Interviewer: The target is a DUF1330 domain-containing protein from Pseudovibrio, and the binder is a 93-residue minibinder. These are the starting sequences.

Target: MTQEEENTAVYAIVQLSIHDVDRYFNDYSAHLGSISARHGVERIAVSQHPDVIEGTYQKENTLILKFASRAVFDAWYNDPEYQPYKKIRHSVTDPNASTIVVLPAFQG
Starting binder: MFKYEFSEEELKKLSRVFSPASFMTKEEREKVVDEFKKEYSKEEQIDLGLQYVDYAYEKGMILAILEAIHMFKDHDKEVYEALKERYEELKKQ

Predicted structure:
Amino acid sequence: MTQEEENTAVYAIVQLSIHDVDRYFNDYSAHLGSISARHGVERIAVSQHPDVIEGTYQKENTLILKFASRAVFDAWYNDPEYQPYKKIRHSVTDPNASTIVVLPAFQG
Amino acid sequence: MFKYEFSEEELKKLSRVFSPASFMTKEEREKVVDEFKKEYSKEEQIDLGLQYVDYAYEKGMILAILEAIHMFKDHDKEVYEALKERYEELKKQ
């Protein structure tokens, strides 16, 4: 994993159960453009109502975000400018039903 | 009633166009809005937007509504106000 993380793009799979959608948008997601751009975050997929092919799935927002490397993801996630917004996101999402997971790209 | 009716499939396609608005720059949103305005008359733009808000609200896709409103905020006041007003009406029901 370490060598692949250094040489390989990573994908963050974000699945959010949001209990205050107006605040999530107005105080959080609408403010992320410049921070995301600074780290080169790519929006690969976004859906508020994905097609459920198998199983059960209820999230108000589902995203796949691409980062040039794990180090770039970490730089974004730990960015001092992002921390107040991260706190807002935690305050309006259900931690027991929300996840962010990071996967390396296959080749790497 | 709406003068122009749009299918569920047409409304689903709009989700892909409007969903990333919060990640876009003002200039990127302007390009999306400009393409939208080339394809539809103003009356069609309003009818389509209101039907999209109704569709998304029925499905519980509230974030999608906010993204759509945000797409027009700086680029088409008439569409922006219409969508925002409709969302506020739906919230009071």

How does the starting design sit?

Designer: Mostly through two of its helices. On helix 4, I62, L63, L66, E67 and H70 lie along a target helix, meeting V21, Y24 and F25. On helix 1, S22 rests on the target's S29 and F23 covers R43, L63 and L65, while S19 hydrogen-bonds to Q48. Between helices 3 and 4, the binder's loop residue M61 covers the target's Q48 and H49. On helix 5, Y87 hydrogen-bonds to D22. All of this, contacts and verdicts alike, is a structure prediction model's opinion, not a laboratory measurement.

Interviewer: I'd be much obliged if you could tell me whether M61G improves the predicted affinity.

Designer: M61 is the loop residue against Q48 and H49. No, predicted affinity drops, and by a lot. The model no longer places residue 61 with confidence. Glycine has no side chain to cover those two residues, which is probably the trouble. M61 stays.

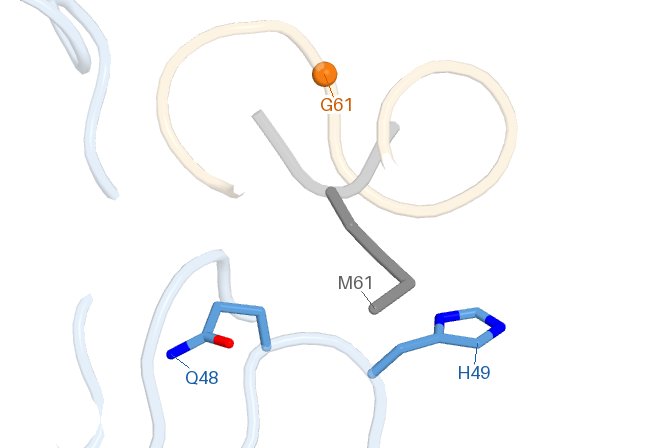
M61G beside the target's Q48 and H49, with the old side chain in gray, the new one in orange and the target in blue; the variant is laid onto the earlier design's pose. Throughout, dashed lines are the polar contacts of just the one model drawn; the text goes by what most predictions agree on, which may be fewer bonds.

Interviewer: Does Y55E together with M61E favour binding or disfavour it?

Designer: Y55, on helix 3, has no steady contact with the target; M61 still covers Q48 and H49. The prediction favours the pair, and both edits carry forward. E61 now hydrogen-bonds to S47 and to the backbone of Q48 and H49, while the backbones of G60, I62 and L63 gain hydrogen bonds nearby. A charged, polar side chain plausibly suits this polar strip better than methionine does. The new contacts gather around E61, but no variant separates the two edits.

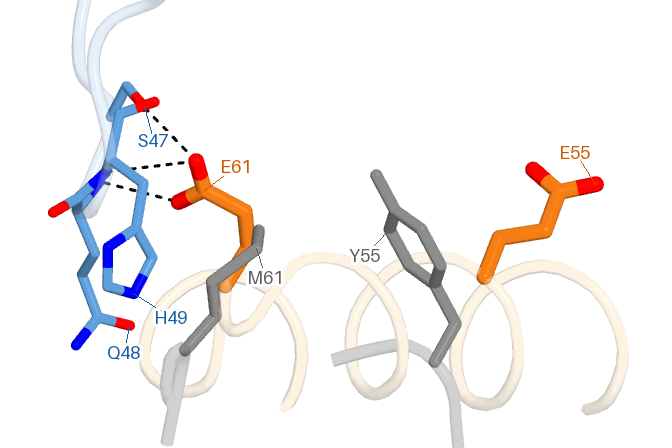
M61E and Y55E, with the target's S47, Q48 and H49.

Interviewer: I was wondering whether K59Y with E61Q makes this a weaker binder.

Designer: K59 only grazes H49, whereas E61 holds S47, Q48 and H49. Yes, a much weaker binder by prediction, so the incumbent stays. Y59 still only grazes H49. Q61 keeps contact with H49 but loses its hydrogen bonds, and H70 comes away from A30. Glutamine is nearly glutamate's size but uncharged, so the missing charge may matter, though K59Y shares the blame.

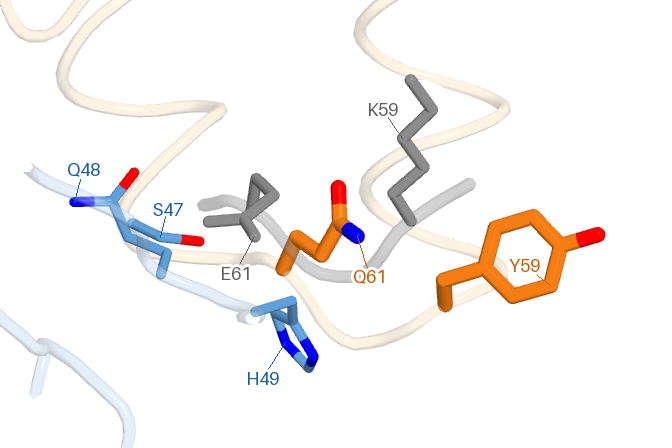
E61Q and K59Y, near the target's S47, Q48 and H49.

Interviewer: If L63R were made, would you call the result a stronger or weaker binder?

Designer: L63 sits on helix 4 among V21, Y24, F25, Q48 and N61. Weaker, and the predicted loss is large; L63 stays. R63 keeps Q48 but leaves the other four, and its positive charge lies close to the target's R43. Putting a charge in a largely greasy spot, near a like charge, is the likely fault, and here it is the only edit.

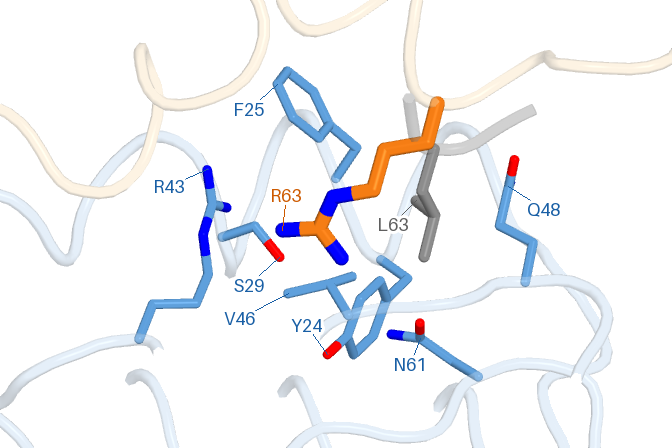
L63R, with the target's Y24, F25, R43, Q48 and N61 among the residues drawn.

Interviewer: Does the pair E61A and A64E improve the predicted affinity?

Designer: E61 has its hydrogen bonds to S47, Q48 and H49; A64, on helix 4, just brushes Q48. No, predicted affinity falls sharply, and neither edit is kept. A61 has no steady contact. E64 does settle on Q48, but that doesn't make up the difference. Alanine is probably too short and too nonpolar to replace glutamate, although the two edits can't be judged apart.

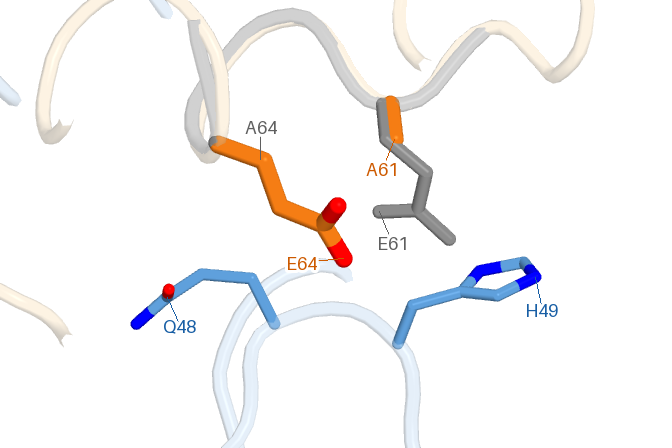
E61A and A64E beside the target's Q48 and H49, with the old binder laid onto the new pose.

Interviewer: Does S19G favour binding or disfavour it?

Designer: In the incumbent, S19 no longer bonds to Q48; it only skims R43. The prediction favours the edit, so G19 carries forward. Yet G19 makes no steady contact either, and the contacts don't explain the gain.

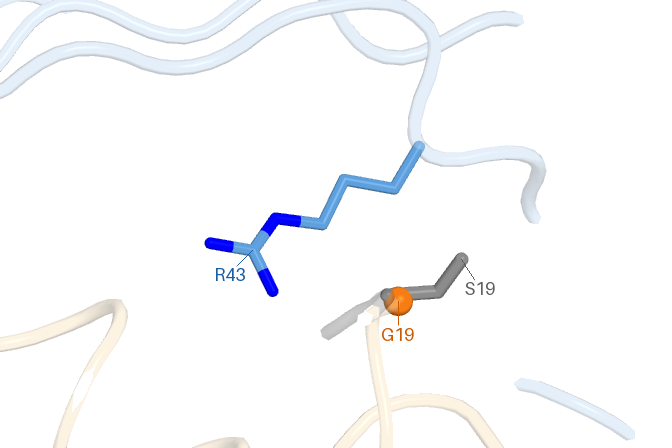
S19G, with the target's R43.

Interviewer: Do M24S and L63V together make this a weaker binder?

Designer: M24, in the loop after helix 1, barely meets G33. L63 covers V21, Y24, F25 and Q48. Yes, much weaker by prediction, and the incumbent stands. S24 is no closer to G33, while V63 loses V21 and F25. Valine is a shorter side chain than leucine, so it may simply not reach, but S22 also loses contacts and M24S can't be cleared.

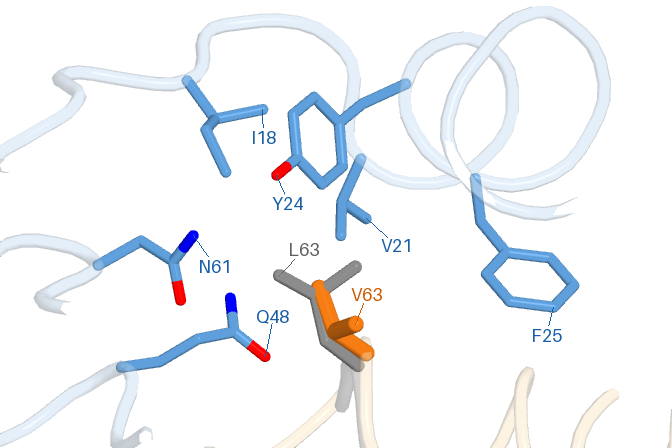
L63V, with the target's V21, Y24, F25 and Q48 among the residues drawn.

Interviewer: With I62M and K91E made, would you expect a stronger or weaker binder?

Designer: I62 rests on V21, and K91, on helix 5, forms a salt bridge with D22. Weaker, by a plain margin in the prediction; neither edit stays. M62 leaves V21 but keeps its backbone hydrogen bond to Q48. E91 sets a negative charge near D22, also negative, and Y87 loses its packing there. That repulsion is a fair suspect, though not a proven one, with I62M alongside.

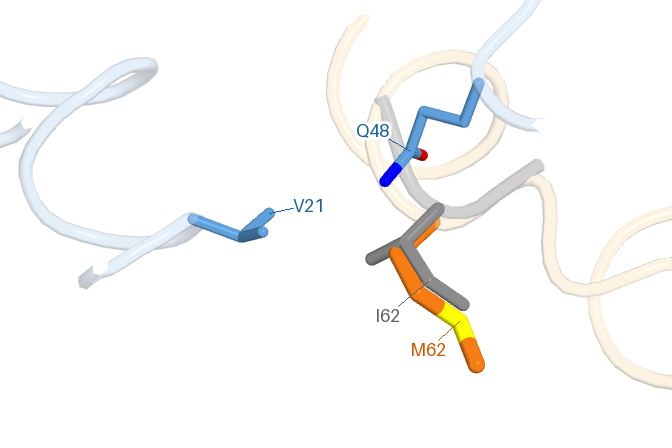
I62M, with the target's V21 and Q48.

Interviewer: Next come I62R, L66F and E67D. Does predicted affinity improve?

Designer: All three positions are on helix 4. I62 meets V21, L66 meets V21 and F25, and E67 packs against F25 and pairs with R43's charge. No, it drops heavily, and the incumbent stays. The model gives no trustworthy placement for any of the three, so there are no new contacts to read and no way to divide the blame.

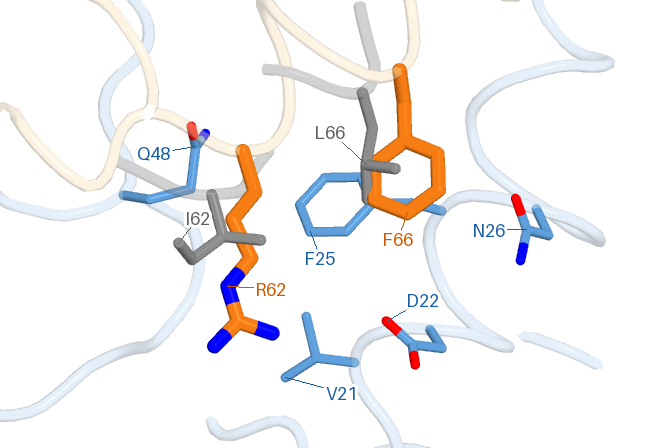
L66F and I62R, with the target's V21, F25 and Q48 among the residues drawn.

Interviewer: And E61Q with L66R: favoured or disfavoured?

Designer: E61 bonds to S47 and Q48; L66 covers V21 and F25. Strongly disfavoured in the prediction, so both originals remain. Again, neither new residue is placed reliably. A charged arginine is a poor match for greasy V21 and F25, which may contribute, but E61Q is there too.

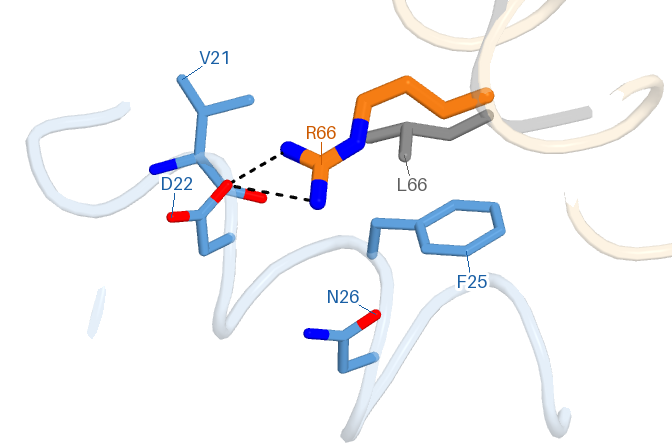
L66R, with the target's V21, D22, F25 and N26.

Interviewer: Would M24T, G60S and Y87N make the binder weaker?

Designer: M24 grazes G33, the backbone of G60 hydrogen-bonds to H49, and Y87 both bonds to D22 and packs against it. Yes, weaker by prediction, and none of the three is kept. T24 changes little. S60 keeps the backbone bond and adds packing on H49. N87 has no steady contact, perhaps because asparagine is smaller and lacks tyrosine's ring. That makes Y87N the likeliest culprit, but only by inference.

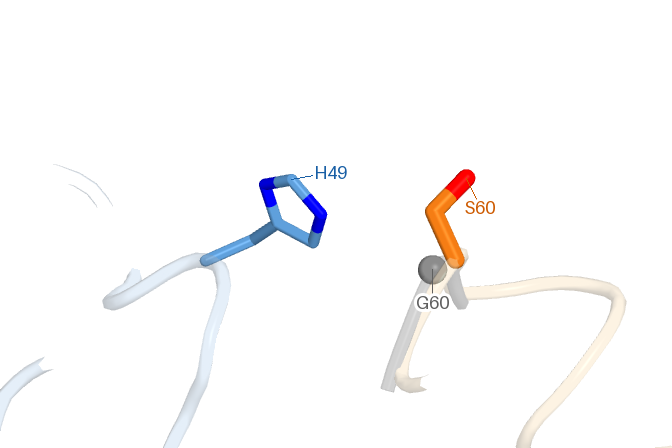
G60S, with the target's H49.

Interviewer: If L63Y were made, stronger or weaker?

Designer: L63 still covers V21, Y24, F25 and Q48, with a backbone hydrogen bond to Q48. Weaker, with a large predicted loss, so leucine stays. Y63 keeps Y24, F25 and Q48 but loses V21 and the backbone bond, and E61 lets go of S47. Tyrosine is bulkier than leucine, so it probably disturbs its surroundings.

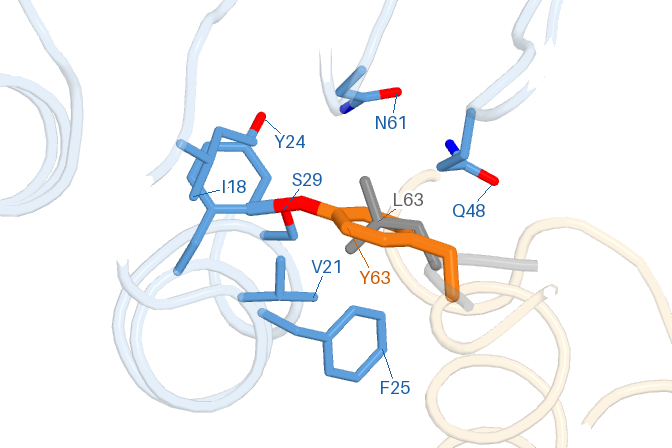
L63Y, with the target's V21, Y24, F25 and Q48 among the residues drawn.

Interviewer: Do M24E and K91E improve the predicted affinity?

Designer: M24 barely meets G33, and K91 has its salt bridge to D22. No, it drops plainly, and the incumbent holds. Neither new glutamate has a steady contact. S22 also loses F25 and S29, though it gains a hydrogen bond to R43's backbone. Losing the opposite charge facing D22 is a reasonable explanation, with M24E as a confounder.

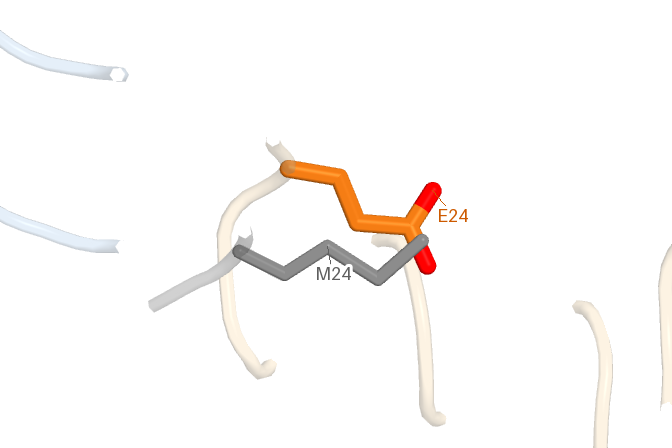
M24E, with no target residue close enough to be drawn.

Interviewer: Does the trio P20G, F23M and E30K favour binding?

Designer: On helix 1, P20 packs on R43, and F23 covers S36, V41, R43 and L65. E30, on helix 2, touches nothing steadily. The prediction favours the trio, and all three edits carry forward. G20 only brushes R43, M23 keeps V41 and R43, and K30 remains without contact. Elsewhere, G19's backbone gains a hydrogen bond to R43 and T25 settles on S34. Those gains may help, but nothing shows which edit matters.

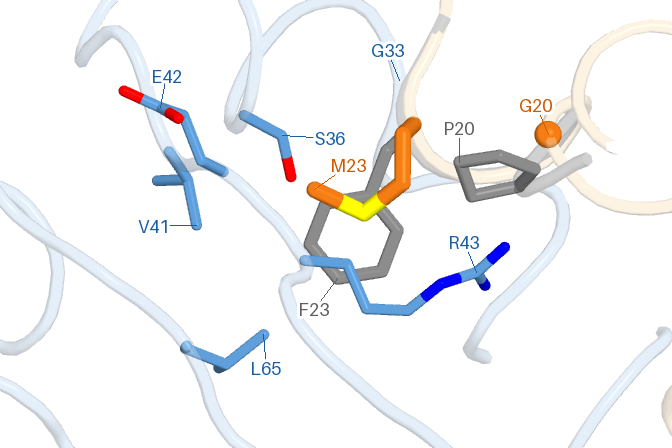
F23M and P20G, with the target's S36, V41, R43 and L65 among the residues drawn.

Interviewer: Is the binder weaker with G60A, E61N and L63V?

Designer: G60's backbone bonds to H49, E61 holds S47 and Q48, and L63 covers V21, Y24, F25 and Q48. Yes, plainly weaker by prediction, and nothing is kept. A60 adds packing on H49. N61 merely grazes Q48 and H49, and V63 keeps only Q48. Both of those side chains are shorter than the ones they replace, a likely reason, though their shares can't be separated.

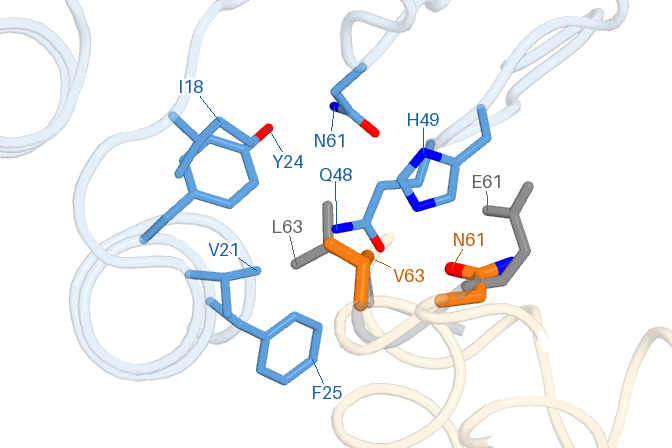
L63V and E61N, with the target's V21, Y24, F25, Q48 and H49 among the residues drawn.

Interviewer: Would F2Y and I62K give a stronger or weaker binder?

Designer: F2, near the start of the chain, has no steady contact; I62 packs on V21 and bonds to Q48 through its backbone. Neither; the prediction is comparable to before, so the incumbent stays unchanged. Y2 also touches nothing. K62 gives up V21 but keeps the backbone bond, and L66 picks up V21, which may balance the loss.

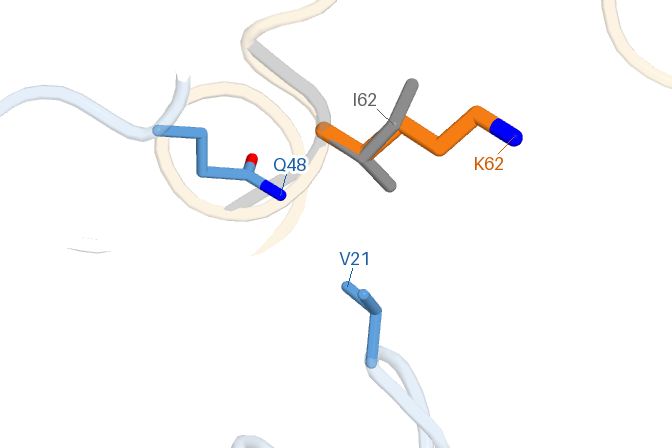
I62K, with the target's V21 and Q48.

Interviewer: And S22N, M23F and M24L: does predicted affinity improve?

Designer: S22 packs on S29 and shares a backbone hydrogen bond with G33. M23 covers V41 and R43, and M24 grazes G33 and S34. No, it falls a long way, and all three edits are dropped. Locally the contacts look richer: N22 adds a hydrogen bond to S29, and F23 reaches S36 and L65. But E67 loses F25 and Y87 loses its bond to D22. The contacts don't say why.

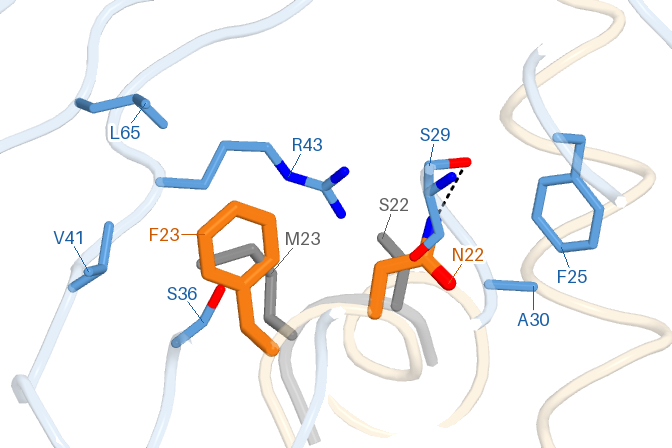
M23F and S22N, with the target's S29, S36, V41, R43 and L65 among the residues drawn.

Interviewer: So which design is the overall best?

Designer: The incumbent from the P20G, F23M and E30K variant. It also carries S19G, Y55E and M61E, and is predicted to be far better than the start.

Final binder: MFKYEFSEEELKKLSRVFGGASMMTKEERKKVVDEFKKEYSKEEQIDLGLQYVDEAYEKGEILAILEAIHMFKDHDKEVYEALKERYEELKKQ

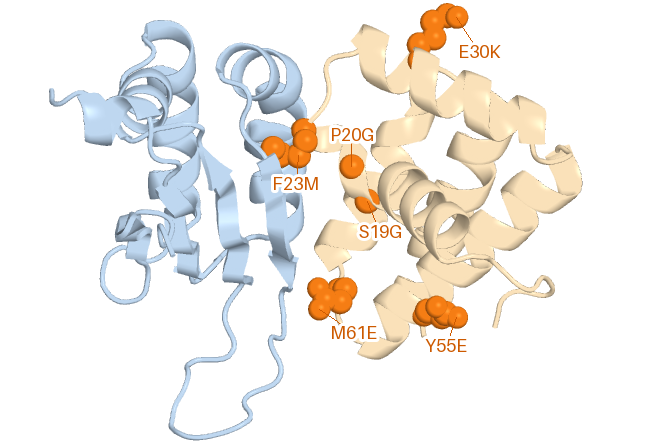
The whole final complex, with the target in pale blue, the binder in pale orange and the side chains that differ from the start as orange spheres.

Interviewer: What, then, does this target want from a binder?

Designer: The predictions favor leucine at 63, against V21, Y24, F25 and Q48. Arginine and tyrosine each fail there alone, and valine fails in company. At 61, they favor a long, negatively charged side chain facing S47 and Q48. Glycine fails alone, and glutamine, alanine and asparagine fail alongside other edits.

The rest is less certain. It seems wise to keep L66 nonpolar against F25, E67 opposite R43, Y87 on D22 and a positive charge at 91, away from any negative one, but every test of those positions is mixed with other edits. Position 62 looks more forgiving: lysine there, with F2Y, costs nothing, while methionine and arginine appear only in losing combinations. On helix 1, glycines at 19 and 20 and methionine at 23 belong to the best design, though only S19G is tested alone. Above all, avoid shortening or charging L63, or neutralizing E61, and don't count on extra local contacts to mean stronger predicted binding.